# Nanobody mutations against a Spirochaetota molybdopterin oxidoreductase

The site on this Spirochaetota molybdopterin oxidoreductase posed a mixed chemical problem. A strand running from L94 to Q97 offered backbone hydrogen bonds, but the nanobody also had to accommodate the charges of E90, R93, E95 and D109 and the hydrophobic side chains of L94, V96, L106, L107 and F110. Every structure and binding outcome described here was computed, and none was measured.

Target sequence, possibly a single domain: MNGGRQSEGRELVCIACPVGCRLRVFQEQGEIRVQGNQCEKGDTYGREELLAPRRVVTATVRLAGSALRRLPVKTHRPLPREHITALLTEASRLEVQAPVARGQVLLGDFLGTGVDLVATRTVPAYDR

Starting nanobody: QVQLVESGGRLVQTGGSLRLSCAASGDTSSVYATGWFRQAPGKEREFVAAINSNGSITYYADSVAGRFTISRDNAKNTVALQMNSLKPEDTAIYYCAARVSPRWGAPYDYWGQGTQVTVSS

Co-folded model of the target and the binder:
């Protein structure tokens, strides 16, 4: 089973034009840099590959033992876009028993990405 | 080392109910989650349900959600699967399994021998 892949400072072959430049894409002083491109398309291509979208994912999961029946949850840090559907599928299959503490981990280290799904609020049990 | 023993499998009619039990022994404090899997003849083993060690999180396959309930009794080191509204498609050998790792997606480390559930039409 593969965890998520995370990489900074990648080497790529540009496919944006027939030259096929070998690119090095990295972050320096907070800026994205592309080296090795011989045209503007290679710079754009390299930036887009390094900036692969990540998003904080929010959802609700089933909650038992409280007046509230759905528990709001989120990822504690941005998750690679390729894993969002899988995370939401797993979340749809969870049930959490109150009481719940804000920040409680519900799915840990999802698929080896280092990203947790956590509760966004504290919910007491409804009968004490 | 953790040992798991299932019990409670038998023949029931469609629409009936059945409760399976999994008794755990050995180093049970190392277990993060206990779950049920099932395997029908000629099919791959599939996940059914799981519960974490303190009982605060349960998780169900879509095919059984709303019909099956997993629970645990930590004083007795048992995990139960209550199966309601049984269908012929639920016919399988049911296995109890335990997972040490808290990582979502990690494999289950210990397995029971299985208990046969048969649902007649």
């Amino acid at each position: 089973m593969n965890g998520g892949r995370q990489s900074e400072g990648r080497e790529l072959v540009c496919i944006a034009c027939p030259v096929g430049c070998r690119l090095r894409v990295f972050q320096e002083q907070g800026e994205i840099r592309v080296q090795g491109n011989q045209c503007e398309k290679g710079d754009t291509y390299g930036r887009e590959e390094l900036l692969a979208p990540r998003r904080v994912v929010t959802a609700t999961v089933r909650l038992a033992g409280s007046a509230l029946r759905r528990l709001p949850v989120k990822t504690h840090r941005p998750l690679p876009r390729e894993h969002i559907t899988a995370l939401l599928t797993e979340a749809s299959r969870l049930e959490v028993q109150a009481p719940v503490a804000r920040g409680q981990v519900l799915l840990g280290d999802f698929l080896g990405t280092g990203v947790d799904l956590v509760a966004t609020r504290t919910v007491p049990a409804y009968d004490r | 080392q953790v040992q798991l023993v299932e019990s409670g499998g038998r023949l029931v009619q469609t629409g009936g109910s059945l409760r399976l039990s999994c008794a755990a022994s050995g180093d049970t404090s190392s277990v993060y989650a206990t779950g049920w899997f099932r395997q029908a003849p000629g099919k791959e083993r599939e996940f059914v349900a799981a519960i974490n060690s303190n009982g605060s999180i349960t998780y169900y396959a879509d095919s059984v959600a709303g019909r099956f309930t997993i629970s645990r009794d930590n004083a007795k080191n048992t995990v139960a699967l209550q199966m309601n509204s049984l269908k012929p498609e639920d016919t399988a050998i049911y296995y109890c399994a335990a997972r040490v790792s808290p990582r979502w997606g990690a494999p289950y480390d210990y397995w029971g021998q299985g208990t046969q559930v048969t649902v007649s039409s």

Residues are numbered sequentially along each chain, with no antibody numbering scheme. At the start, the nanobody's CDR2 and the adjoining framework lay along the target strand, with S56, T58 and Y60 making backbone hydrogen bonds to target Q97, E95 and R93, respectively. CDR3 met the target loop around G108. Each trial mutated the working design, meaning the best nanobody so far, and was compared with it.

## 1. T58A and R103V

In CDR2, T58 bonded through its backbone to target E95, while R103 in CDR3 lay against target D109 and G112. With T58A and R103V together, predicted binding was stronger, and this became the working design. A58 kept the backbone bond, and V103 touched only D109. The arginine had formed no salt bridge there, so a compact side chain may have sufficed, but neither mutation could be credited separately.

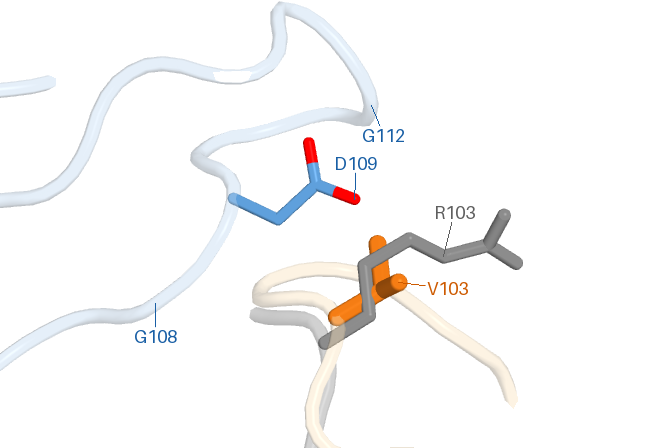
R103V near target G108, D109 and G112, with the old side chain gray, the new one orange and target residues blue. In every panel, a dashed line is a polar contact in that particular model; some don't hold up in repeat predictions, and the text doesn't count them.

## 2. A58R and Y59K

A58 offered only its backbone bond to target E95. Its CDR2 neighbor Y59 hydrogen-bonded to target E90 and rested against E90, R93 and L94. Computed binding went up with A58R and Y59K, and both were carried forward.

R58 kept the backbone bond, lay along E95 in a salt bridge and hydrogen-bonded to target Q97. K59 formed a salt bridge with E90 while still touching R93 and L94, and nanobody Y60 gained contact with E95. Pairing positive side chains with the glutamates probably helped, though their shares were not separated.

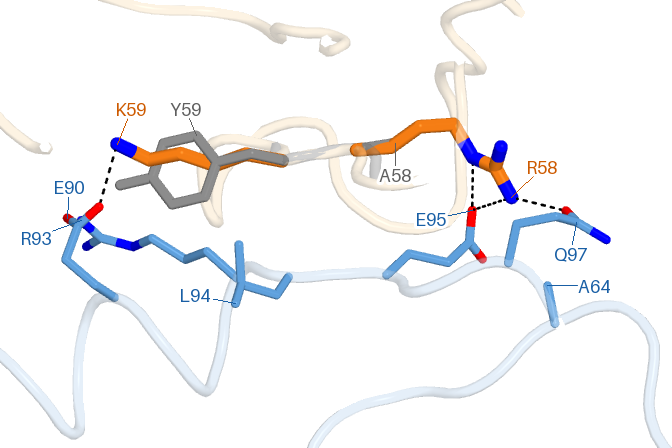
A58R and Y59K with target E90, R93, L94, E95 and Q97.

## 3. R58Y

R58Y put an aromatic ring in place of the arginine that engaged target E95 and Q97. The modelled interaction got much weaker, and the mutation was dropped. No reliable placement of the nanobody emerged. Tyrosine lacks the charge for a salt bridge, and its rigid ring may have fitted poorly beside the strand.

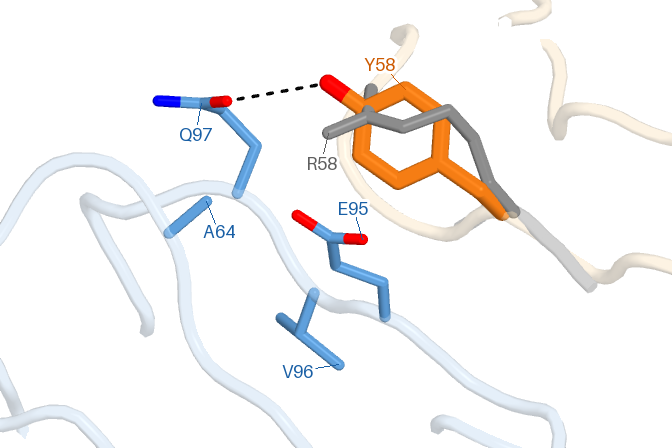
R58Y near target A64, E95, V96 and Q97.

## 4. I57T

I57, in CDR2, nestled against target V96 and L106 in the working design. Changing it to threonine sharply reduced predicted binding, so isoleucine stayed. The variant's position on the target was uncertain. Threonine is also branched, but it is smaller and polar, and presumably covered this hydrophobic patch poorly.

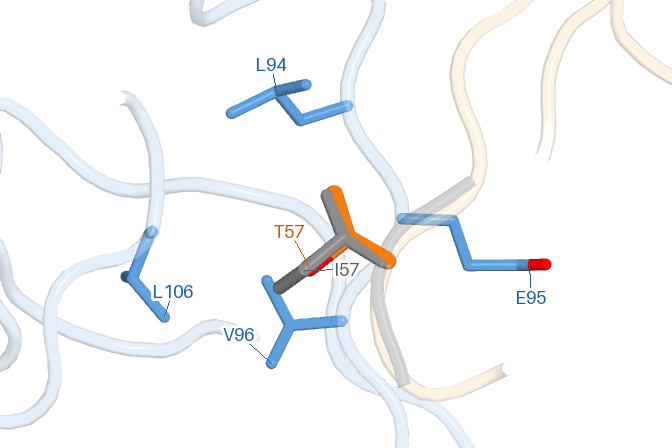
I57T overlaid on the working design's pose, with target L94, V96 and L106.

## 5. R58T and K59Y

R58T and K59Y restored the starting residues where the working design had salt bridges to target E95 and E90. By the model, this variant was less likely to bind, and it was set aside. T58 held only the backbone bond to E95, Y59 recovered its hydrogen bond to E90 and its original packing, and nanobody Y60 lost touch with E95. Giving up the charge pairs was the likely cost.

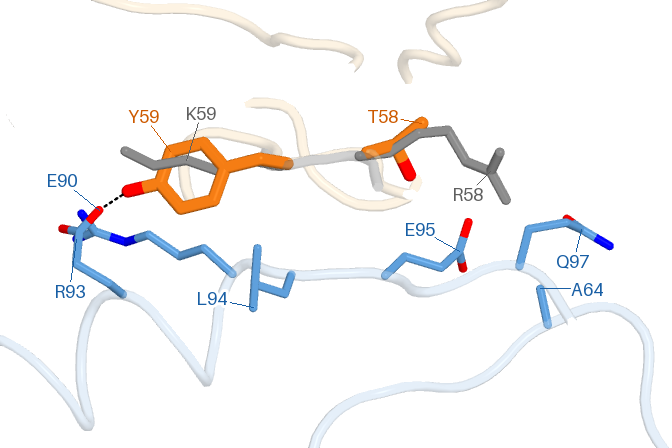
R58T and K59Y with target E90, R93, L94, E95 and Q97.

## 6. R58T

Here R58T alone removed the side chain that reached target E95 and Q97, leaving nanobody K59 in place. Computed binding fell steeply, and R58 was retained. The complex could not be modelled with confidence, although it could when T58 sat beside Y59. The two positions therefore seemed coupled: without the arginine, tyrosine's broader surface may have supported the interface better than lysine did.

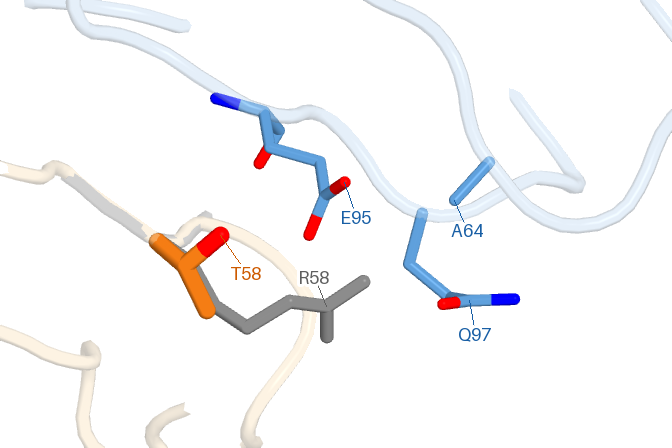
R58T overlaid on the working design's pose, with target A64, E95 and Q97.

## 7. G55S and S56P

In CDR2, G55 grazed target Q97 and S56 made a backbone hydrogen bond to it. Predicted binding was far weaker with G55S and S56P, and neither was kept. There was no dependable structure to inspect. Proline lacks an amide hydrogen and restricts the backbone, so it may have disrupted the pairing, although losing glycine's flexibility could also have contributed.

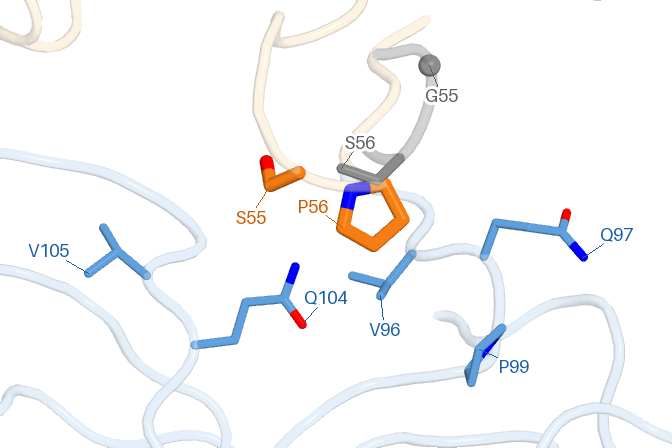
G55S and S56P near target V96, Q97, P99, Q104 and V105.

## 8. K59R and G105E

K59R altered the residue that paired with target E90 and touched R93 and L94, while G105E replaced a CDR3 glycine that only brushed target L111. The modelled interaction got weaker, and the pair was discarded.

R59 kept the salt bridge and the L94 contact but left R93, and E105 lay against L111. Nanobody Y60 lost its contact with E95, and nanobody W104 its backbone bond to L111. Either mutation might have nudged the interface out of alignment.

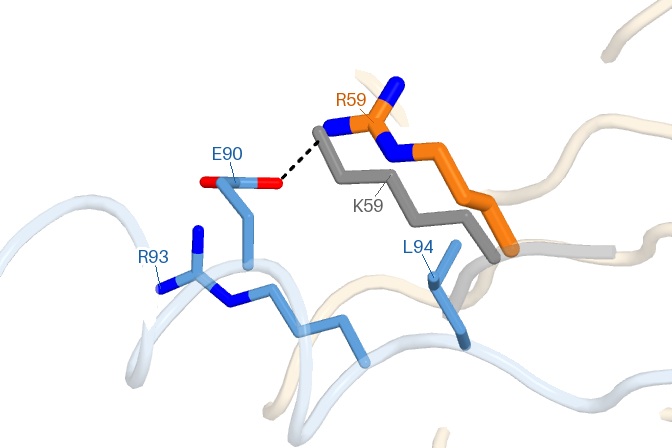
K59R with target E90, R93 and L94.

## 9. W104Q

W104 in CDR3 hydrogen-bonded to target E90, rested against E90, L94, L107 and F110, and made backbone bonds to G108 and L111. W104Q left predicted binding essentially unchanged, and the working design kept tryptophan. Glutamine gave up E90 and L94 but touched L107, G108 and F110 and preserved the backbone bonds. Those bonds may have mattered more than the large ring.

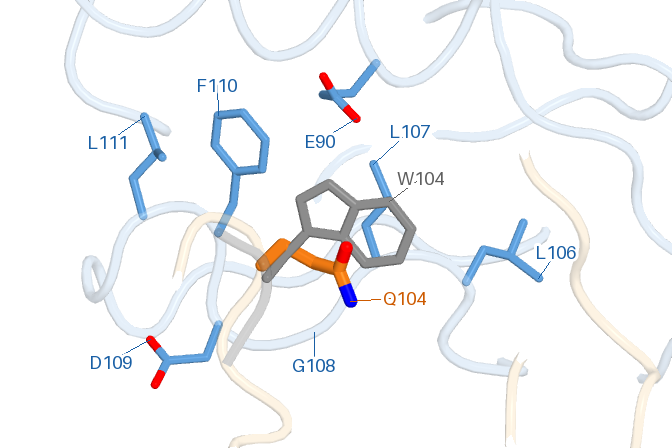
W104Q with target E90, L107, G108, F110 and L111.

## 10. I57Q and P102Y

I57Q changed the residue covering target V96 and L106, and P102Y replaced a CDR3 proline that scarcely reached target G108. Together they made the nanobody much less likely to bind, by the model, and the variant was dropped. It had no trustworthy docked position. A polar glutamine on the hydrophobic patch would fit the I57T result, but this trial could not separate the mutations.

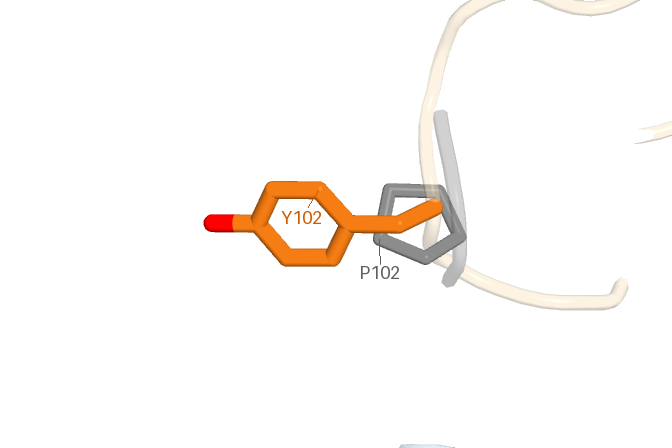
P102Y overlaid on the working design's pose, with no target residue close enough to be drawn.

## 11. I57P and V103I

I57 sat against target V96 and L106, and V103 against target D109. With I57P and V103I, computed binding went down markedly, so neither was adopted.

P57 touched L94 instead of V96 and L106, while I103 added contact with L111. Nanobody S56 traded its backbone pairing with Q97 for a different hydrogen bond to that residue's backbone, and R58 and Y60 no longer pressed against E95. The losses clustered around CDR2, suggesting that proline both uncovered the patch and distorted the strand pairing.

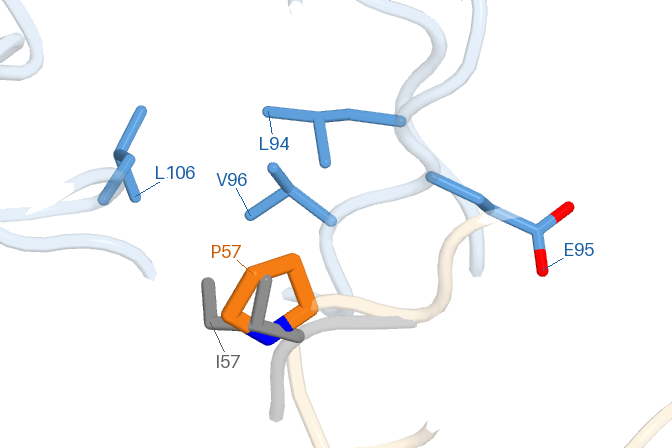
I57P with target L94, E95, V96 and L106.

## 12. R58Y and V103G

R58Y removed the arginine's links to target E95 and Q97, and V103G removed the side chain touching target D109. Predicted binding was greatly reduced, and the working design stood. The binding arrangement was too uncertain to interpret. Since R58Y alone had done similar damage, little could be learned about the glycine.

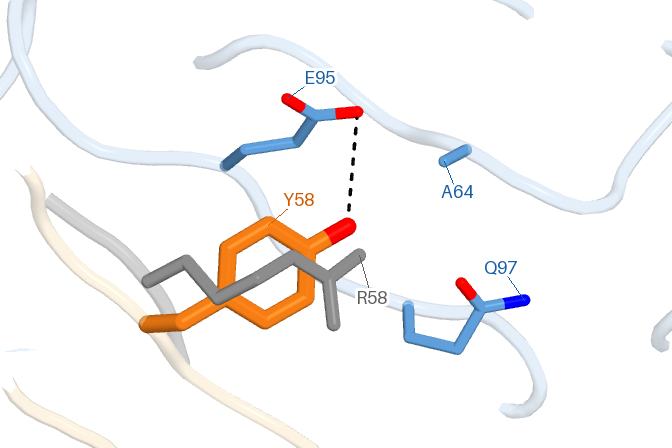
R58Y near target A64, E95 and Q97.

## 13. R58N

R58N offered a short, neutral amide in place of the arginine bridging target E95 and Q97. The modelled interaction became far weaker, and the mutation was rejected. No convincing complex was obtained. Asparagine can form hydrogen bonds, but it probably lacked the reach, as well as the charge, to stand in for arginine.

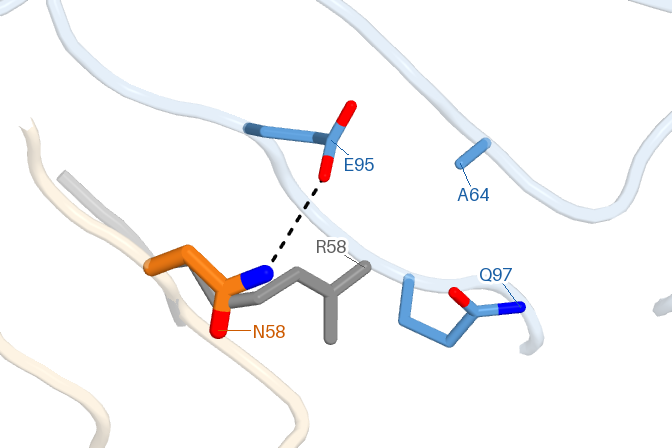
R58N near target A64, E95 and Q97.

## 14. G55H and W104Y

G55H enlarged the residue skimming target Q97, while W104Y changed the ring lying among target E90, L94, L107 and F110. Computed binding stayed about level, and neither was carried forward.

H55 remained peripheral. Y104 kept the hydrogen bond to E90, the packing apart from L94 and the backbone bonds, adding one to D109, while nanobody Y60 lost contact with E95. Both positions appeared tolerant, although opposing effects could have cancelled.

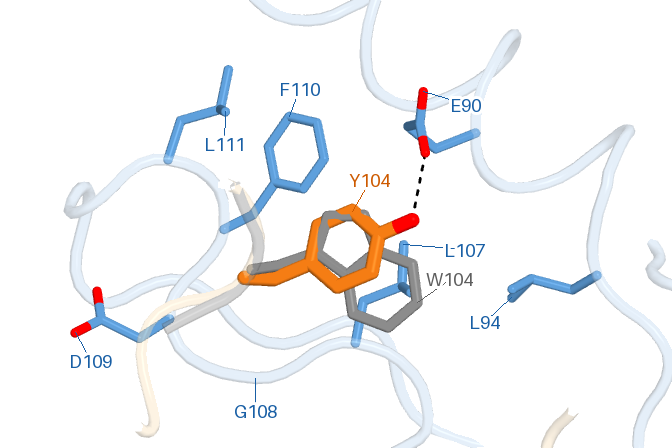
W104Y with target E90, L94, L107, G108, D109, F110 and L111.

## 15. W104F

W104F removed the ring nitrogen available for hydrogen bonding to target E90 and shrank the surface facing L94, L107 and F110. The nanobody was about as likely to bind as before, by the model, so W104 remained. Phenylalanine touched E90, L107 and F110 and kept the backbone bonds to G108 and L111. As with glutamine, the E90 hydrogen bond and the L94 contact seemed dispensable.

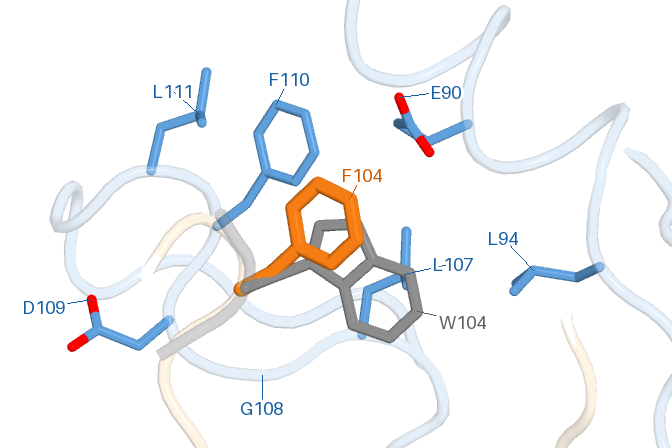
W104F with target E90, L94, L107, G108, F110 and L111.

## 16. R58K

R58K preserved the positive charge of the residue that engaged target E95 and Q97. Predicted binding was weaker, and arginine stayed. K58 made only the backbone bond to E95, with no salt bridge and no hydrogen bond to Q97. Its charge may explain why it fared less badly than the neutral single replacements, but arginine's longer reach and forked tip seemed necessary to engage both partners.

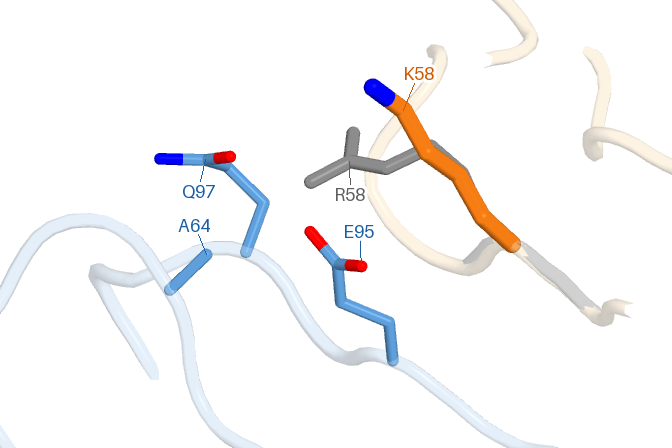
R58K with target A64, E95 and Q97.

## 17. P102Y

P102Y, now alone, replaced the CDR3 proline at the fringe of target G108. Predicted binding improved, and this became the working design. Y102 lay against G108 and D109, probably helping by spreading a broad ring over loop surface that proline had left uncovered. This also pointed to I57Q as the damaging mutation in trial 10.

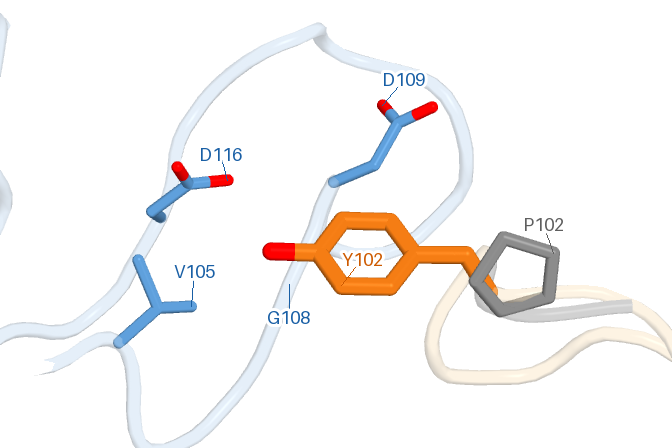
P102Y with target V105, G108, D109 and D116.

## The resulting design

The best design overall came from trial 17 and differed from the start by T58R, Y59K, P102Y and R103V. Its predicted binding was much stronger than the starting nanobody's, and its interface was modelled with confidence.

Final nanobody: QVQLVESGGRLVQTGGSLRLSCAASGDTSSVYATGWFRQAPGKEREFVAAINSNGSIRKYADSVAGRFTISRDNAKNTVALQMNSLKPEDTAIYYCAARVSYVWGAPYDYWGQGTQVTVSS

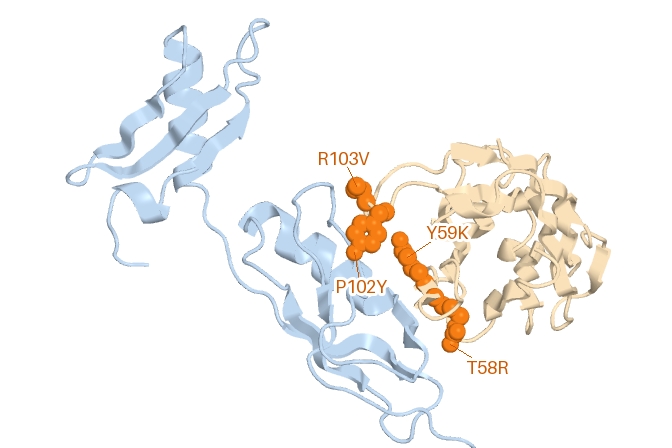
The whole final complex, with the target pale blue, the nanobody pale orange and side chains that differ from the start as orange spheres.

## What this target wants from a binder

The predictions favored backbone pairing from nanobody positions 56, 58 and 60 to target Q97, E95 and R93, supported by specific side chains. Position 57 called for a hydrophobic residue, here isoleucine, over target V96 and L106. Position 58 did best with arginine, reaching E95 and Q97. Lysine at 59 paired with target E90, but its own benefit was never isolated, and tyrosine fared better beside T58. Framework D62 formed a salt bridge with target R93, a contact left untested.

In CDR3, the predictions favored tyrosine at 102 against target G108 and D109, and accommodated valine at 103. Position 104 accepted tryptophan, phenylalanine, tyrosine or glutamine, each keeping backbone bonds to the target loop and contact with L107 and F110.

The changes to avoid, by the model, were polar residues at 57 and replacement of R58, even by lysine. Proline at 56 or 57 and the combination of K59R with G105E also looked unfavorable, though each mutation was tried only as part of a pair.